# Nanobody mutations against DNA polymerase III subunit beta

The target is DNA polymerase III subunit beta from Eubacteriales, possibly a single domain of it.

Target sequence: MLDKGTVINTVTQYADAVTKEFSPAAIVLFGSYAKGEAHDESDIDVAVIFNGFSGDWLKASSLLWRLRRGISYDIEPHLLDTTDDKSGLVQHVFKTGQIIYQS

Starting nanobody, numbered sequentially rather than by an antibody scheme: EVQLVESGGGVVQPGGSLRLSCAASGFTLSLYIDYWYRQAAGIERELIAAIRSSGAISYVDSVKGRFTISRDNSENTMYLQMNSLRAEDTGLYYCARLSFVRDSSTGGEYLADSWGQGTLVTVSS

The two are predicted to dock like this:
């Protein structure tokens, strides 16, 4: 199991890479590492959240996956949009996650 | 319990067609962003198609015009119709999404990401 301090540093490096390519509203660590419930096989779940995404959704998602190269392949990025949140997933991520970047 | 089960893979000749299914249980597909991925041997997973809760659909350029994603909300099932298949389409295809899970033993909600086991598509030349 990775140390949470190491995970936060890793996600901060990832957020720096993402903000060079995109202008998200927020980048949030969520899931098991954010809740302190991680185990050895846990992914590092990272939400990249927009207030109204414009552009090619799949090209953006693919770039988010590529940007973890040289940082950590444990990162699982999730492209999310506050304007398309019928499930309440974005609200839940903000409520339970740890904000790493906020514009 | 959240589950995704892919089916419909098989062996086809180039130019052939297959229809993949992703049957979901434990959540409502239409409320989420649902993805199809594929993975060929020795290659990283590739996002190939997505359908958002709004109904907006996206494809990568390599499958545009050949693949069609759709969703049947009454069956809680997502489909990928694959036409004009090529050798480079060979790989393991699986669907993925993110949803809430309510855990009665702890009284809390958590996010769980789920991936199916995948369904193998082989386009033999």
């Amino acid at each position: 199991m990775l140390d949470k301090g190491t995970v936060i540093n890793t996600v901060t490096q990832y957020a720096d890479a993402v903000t060079k390519e995109f202008s998200p509203a927020a980048i949030v660590l969520f899931g098991s590492y954010a809740k302190g419930e991680a185990h050895d096989e846990s992914d590092i779940d990272v939400a990249v959240i927009f207030n109204g995404f414009s552009g090619d959704w799949l090209k953006a998602s693919s770039l988010l996956w590529r940007l973890r190269r040289g940082i950590s392949y444990d990162i699982e990025p999730h492209l999310l949009d506050t304007t398309d949140d019928k499930s309440g997933l974005v609200q839940h991520v903000f409520k339970t996650g740890q904000i790493i970047y906020q514009s | 319990e959240v589950q995704l089960v892919e089916s419909g893979g098989g062996v086809v000749q180039p130019g052939g067609s297959l229809r993949l299914s992703c049957a979901a249980s434990g959540f409502t597909l239409s409320l989420y962003i649902d993805y199809w991925y594929r993975q060929a041997a020795g290659i990283e997973r590739e996002l190939i198609a997505a359908i958002r809760s709004s109904g907006a659909i996206s494809y990568v350029d390599s499958v545009k015009g050949r693949f069609t994603i759709s969703r049947d909300n009454s069956e809680n099932t997502m489909y990928l119709q694959m036409n004009s298949l090529r050798a480079e389409d060979t790989g393991l295809y699986y669907c993925a999404r993110l949803s809430f899970v309510r855990d009665s033993s702890t009284g809390g909600e958590y996010l769980a990401d789920s991936w199916g086991q995948g369904t193998l598509v082989t386009v033999s030349s």

All structures and effects described here are computed predictions, not experimental measurements.

## 1. Ile33Phe

The nanobody's Ile33, in CDR1, rests against target Trp57. With phenylalanine there, computed binding goes down. The mutant has no reliable modelled placement, but a ring may be too bulky beside the tryptophan.

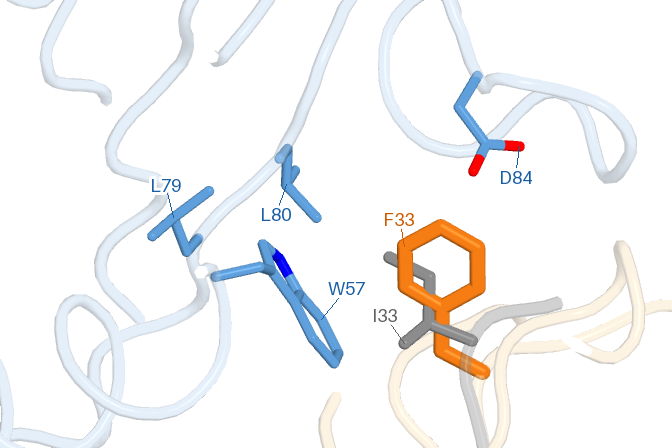
Ile33Phe, with the old side chain gray, the new one orange, and target Trp57, Leu79, Leu80 and Asp84 blue. Here and below, any dashes link polar atoms that lie close in one sampled model; only those that persist from model to model count as bonds in the text.

## 2. Tyr35Gln and Glu109Ser

Tyr35 in CDR1 hydrogen-bonds to target Trp57 and lies against Leu58, while Glu109 in CDR3 grazes target His92. This mutant is expected to be a much weaker binder. Its position is uncertain; losing the tyrosine's contacts is a plausible cause, though the two mutations cannot be separated.

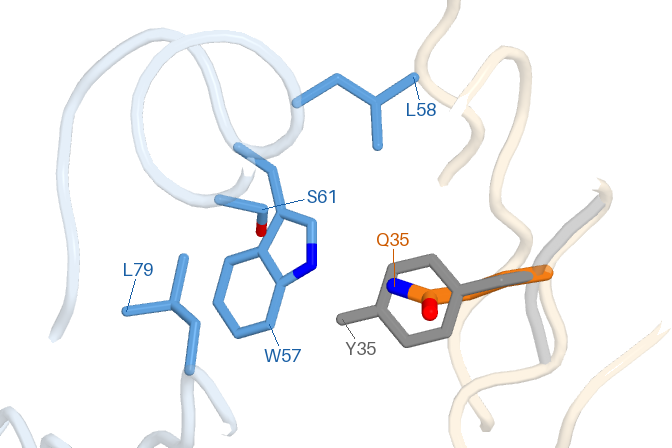
Tyr35Gln, overlaid on the parent's pose, with target Trp57, Leu58 and Ser61.

## 3. Arg52Asn

In CDR2, Arg52 leans on target Trp57 and forms salt bridges with Asp81 and Asp84. Asparagine lowers computed binding. No dependable pose emerges, but a short, neutral side chain probably cannot replace arginine's reach and charge.

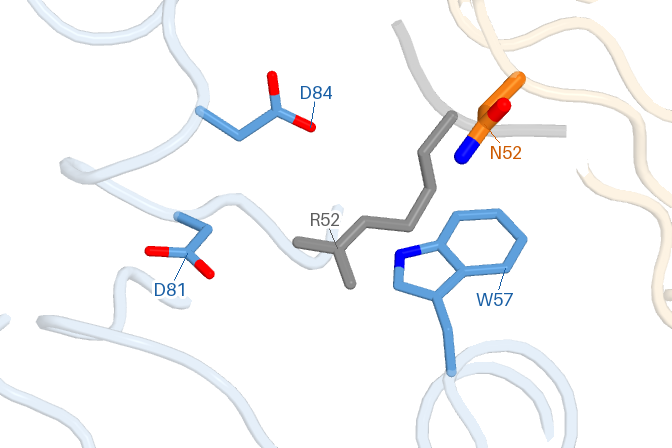
Arg52Asn beside target Trp57, Asp81 and Asp84.

## 4. Asp113Glu

Asp113 in CDR3 sits near three like-charged target residues: Asp43, Asp45 and Glu76. The glutamate mutant is expected to bind more weakly. Its contacts are unresolved, though the longer side chain may crowd this patch without easing the repulsion.

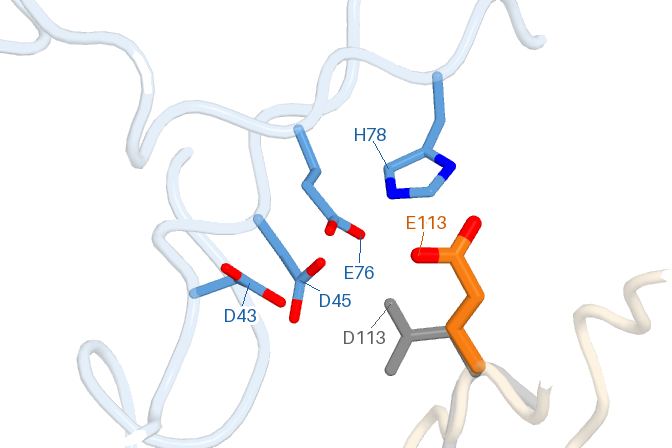
Asp113Glu with target Asp43, Asp45, Glu76 and His78.

## 5. Ser99Gly and Phe100Leu

Of these CDR3 neighbors, Ser99 has no stable target contact, while Phe100 lies against target Gly88, Leu89 and His92. Computed binding goes up sharply, and this mutant becomes the parent sequence.

Leu100 still meets Leu89 and His92, and Gly99 brushes Leu89. The nanobody's Tyr32 leaves target Ser87 to contact Leu80 and Val90 and hydrogen-bond to the Asp81 backbone, while its Arg52 loses the Asp81 salt bridge. Together, the smaller side chains may let the nanobody settle better onto this hydrophobic surface.

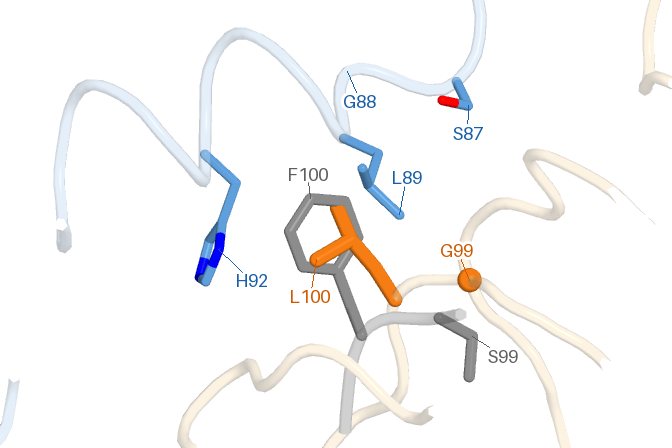
Ser99Gly and Phe100Leu near target Ser87, Gly88, Leu89 and His92.

## 6. Ser53Ala and Asp113Arg

In the new parent, CDR2's Ser53 makes no lasting contact, and Asp113 touches target His78 near Asp45 and Glu76. The pair sends computed binding far down. Yet Arg113 gains a salt bridge to Glu76 and a hydrogen bond to His78, with Ala53 still unengaged. The cost may lie elsewhere: nanobody Tyr32 and Leu47 lose target Val90 and Ser61, respectively.

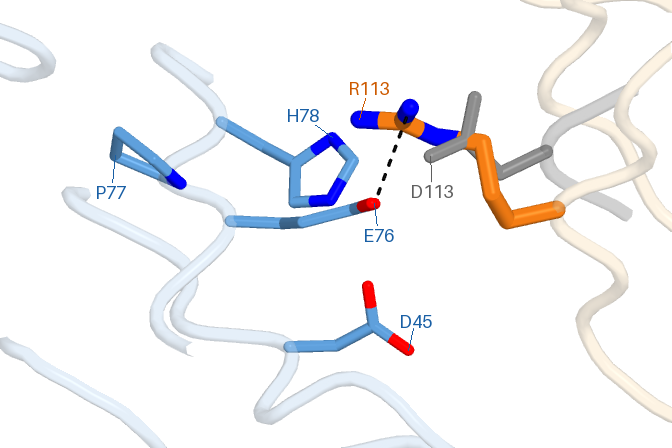
Asp113Arg with target Asp45, Glu76 and His78.

## 7. Ser54His and Glu109Gln

Ser54 in CDR2 only skims target Asp84, as Glu109 does target His92. A much weaker binder is expected. His54 hydrogen-bonds to Asp84 and Gln109 stays peripheral, while nanobody Arg52 comes off target Trp57. These mixed changes do not explain so large a drop.

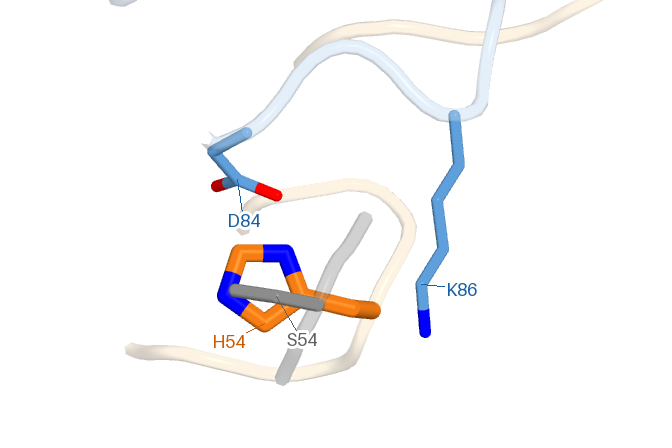
Ser54His beside target Asp84 and Lys86.

## 8. Ile33Pro and Asp113Arg

Ile33 contacts target Trp57, and Asp113 meets target His78 beside the acidic patch. Computed binding falls steeply. Arg113 again pairs with target Glu76, but Pro33 touches target Leu89 instead of Trp57, and nanobody Tyr32 loses its hold on Leu80, Asp81 and Val90. Proline may distort CDR1, though either mutation could be responsible.

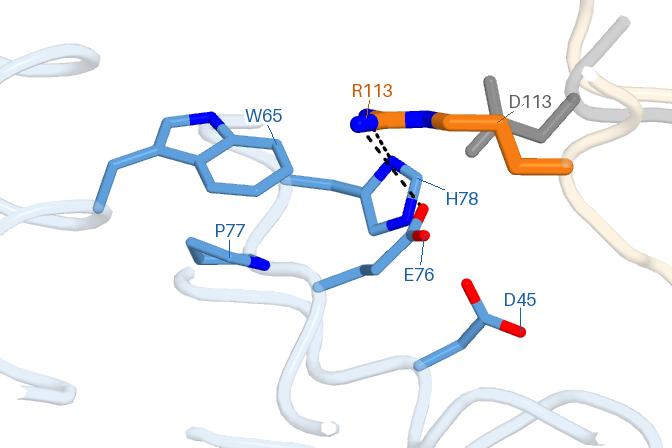
Asp113Arg among target Asp45, Trp65, Glu76 and His78.

## 9. Ala50Tyr

Ala50 in CDR2 lightly touches target Leu58. Tyrosine is expected to make a far weaker binder. The mutant cannot be placed reliably, which may mean there is no room for a large ring.

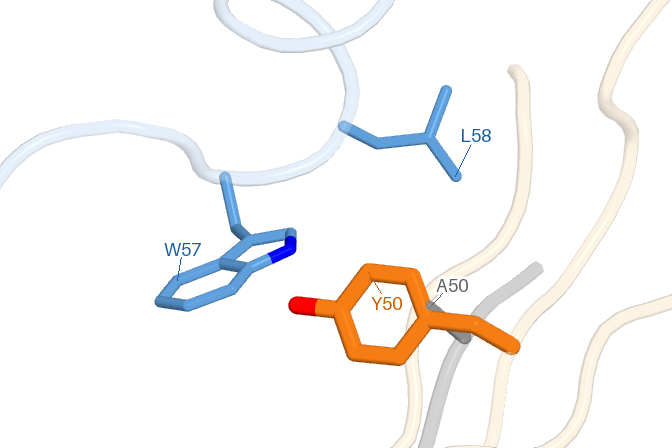
Ala50Tyr next to target Trp57 and Leu58.

## 10. Tyr32Arg

CDR1's Tyr32 nestles against target Leu80, Leu89 and Val90 and hydrogen-bonds to the Asp81 backbone. With arginine, computed binding goes down a long way. Of those contacts only Leu89 survives, suggesting that a charged side chain suits this hydrophobic patch poorly.

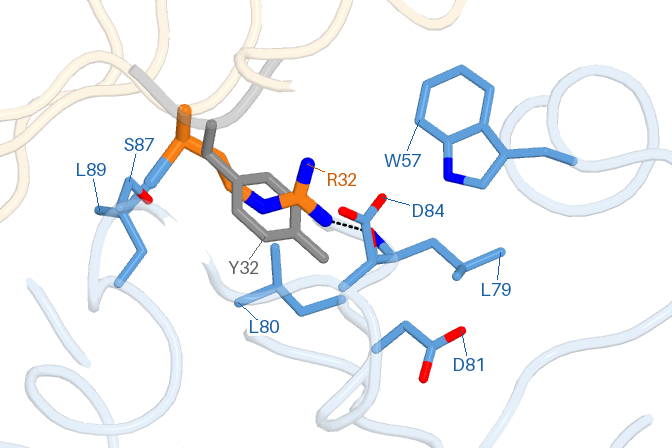
Tyr32Arg with target Trp57, Leu80, Asp81 and Leu89.

## 11. Ser30Thr and Ser54Phe

Ser30 in CDR1 touches target Ser87 and hydrogen-bonds to its backbone; Ser54 grazes target Asp84. The mutant is expected to bind much more weakly. Its pose is uncertain, but added bulk at either position may fit this polar loop badly.

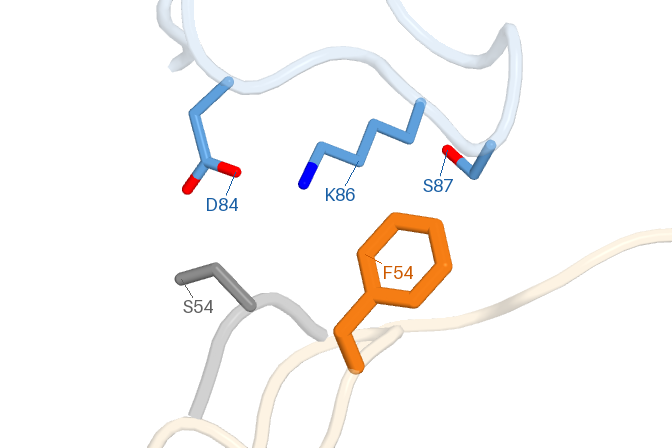
Ser54Phe near target Asp84, Lys86 and Ser87.

## 12. Leu31Val and Ser53Gly

Leu31 in CDR1 just reaches target Ser87, and Ser53 has no regular partner. Computed binding goes down. Neither new residue holds a target contact, and nanobody Leu47 loses target Ser61, which leaves the result largely unexplained.

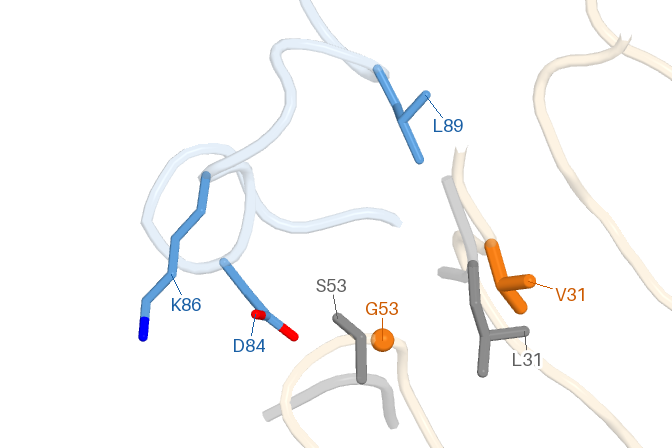
Leu31Val and Ser53Gly with target Asp84, Lys86 and Leu89.

## 13. Ser53Ala and Leu111Val

Ser53 lacks a steady contact, while Leu111 in CDR3 rests on target Phe30 and Leu89. This mutant is expected to be a stronger binder and becomes the parent sequence.

Val111 keeps both partners and Ala53 gains none, so the contacts do not reveal why, or which mutation helps. Since Ala53 is tolerated here, Asp113Arg looks the likelier problem in mutant 6.

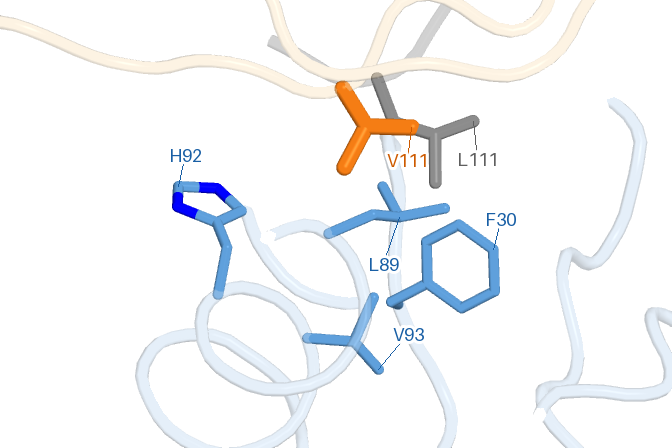
Leu111Val among target Phe30, Leu89, His92 and Val93.

## 14. Tyr59Val and Gly99Tyr

Tyr59 in CDR2 brushes target Leu58, and Gly99 brushes target Leu89. Computed binding drops heavily. No trustworthy pose results; tyrosine may overfill the space at position 99, although Val59 could also contribute.

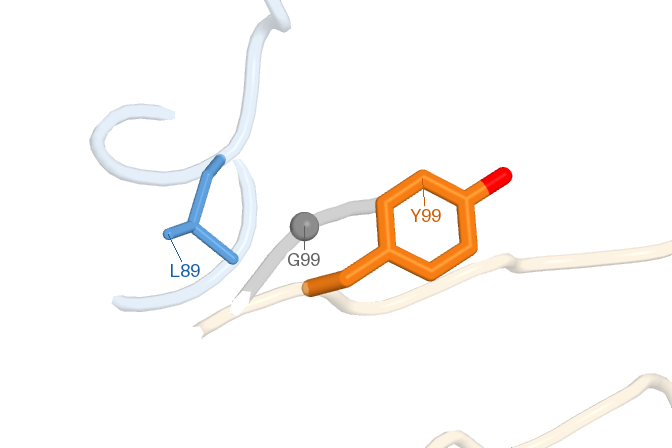
Gly99Tyr, overlaid on the parent's pose, beside target Leu89.

## 15. Tyr59Met

Tyr59, with its glancing contact to target Leu58, now changes alone. Computed binding goes up, and Met59 joins the parent sequence.

Methionine also only grazes Leu58. However, nanobody Tyr35 regains its hydrogen bond to target Trp57 and its contact with Leu58, and framework Leu47 returns to target Ser61. The benefit is probably indirect, through better seating of nearby residues.

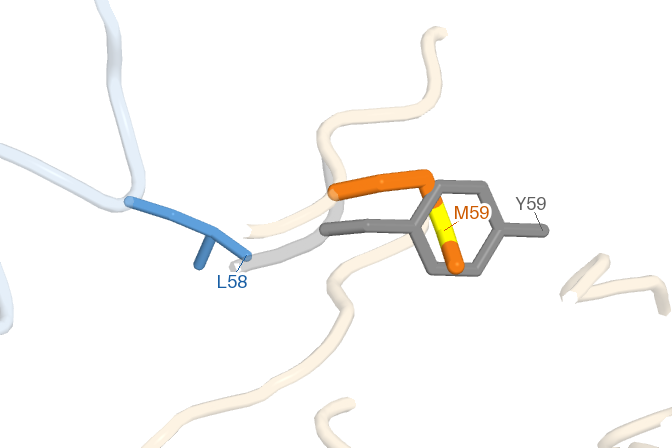
Tyr59Met beside target Leu58.

## 16. Tyr32Asp and Glu109Ser

Tyr32 now contacts target Trp57, Leu80, Leu89, Val90 and the Asp81 backbone. Glu109 hydrogen-bonds to target His92 and forms a salt bridge with Lys95. The mutant is expected to be a weaker binder, so the parent stays.

Asp32 keeps Leu89 and hydrogen-bonds to target Ser87, but sits near the like-charged Asp85. Ser109 makes a backbone hydrogen bond with His92 and loses the salt bridge. Both reduced packing and poorer charge pairing may matter.

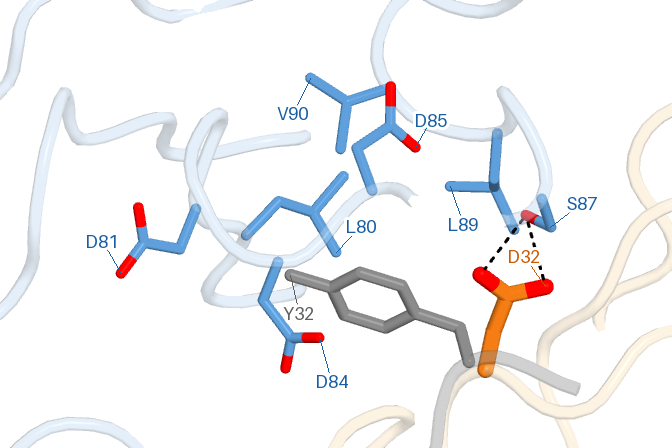
Tyr32Asp with target Leu80, Asp85, Ser87, Leu89 and Val90.

## What this target wants from a binder

The best design is mutant 15, which carries Ser53Ala, Tyr59Met, Ser99Gly, Phe100Leu and Leu111Val. Its modelled interface is confident, and it is expected to be a much stronger binder than the start.

Final sequence: EVQLVESGGGVVQPGGSLRLSCAASGFTLSLYIDYWYRQAAGIERELIAAIRASGAISMVDSVKGRFTISRDNSENTMYLQMNSLRAEDTGLYYCARLGLVRDSSTGGEYVADSWGQGTLVTVSS

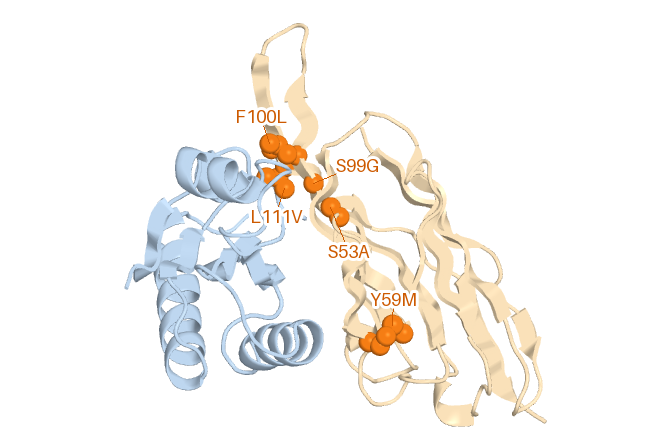
The final complex, with the target pale blue, the nanobody pale orange and side chains that differ from the start as orange spheres.

The predictions favor a hydrophobic center with polar anchors. In the nanobody, that means tyrosine at 32 against target Trp57, Leu80, Leu89 and Val90, plus isoleucine at 33, tyrosine at 35 and a small residue at 50 around target Trp57 and Leu58. Methionine is preferred to tyrosine at nearby position 59. In CDR3, they favor Gly99 with aliphatic Leu100 and Val111 around target Leu89, though these mutations were introduced only in pairs.

Salt bridges complete the modelled interface, joining nanobody Arg52, Glu44 and Glu109 to target Asp84, Arg69 and Lys95, respectively. The predictions disfavor charge at 32, aromatic rings at 33 or 50, and a short, neutral residue at 52. With less certainty, they also disfavor bulk at 54 or 99 and longer side chains at 113, even one that adds a salt bridge.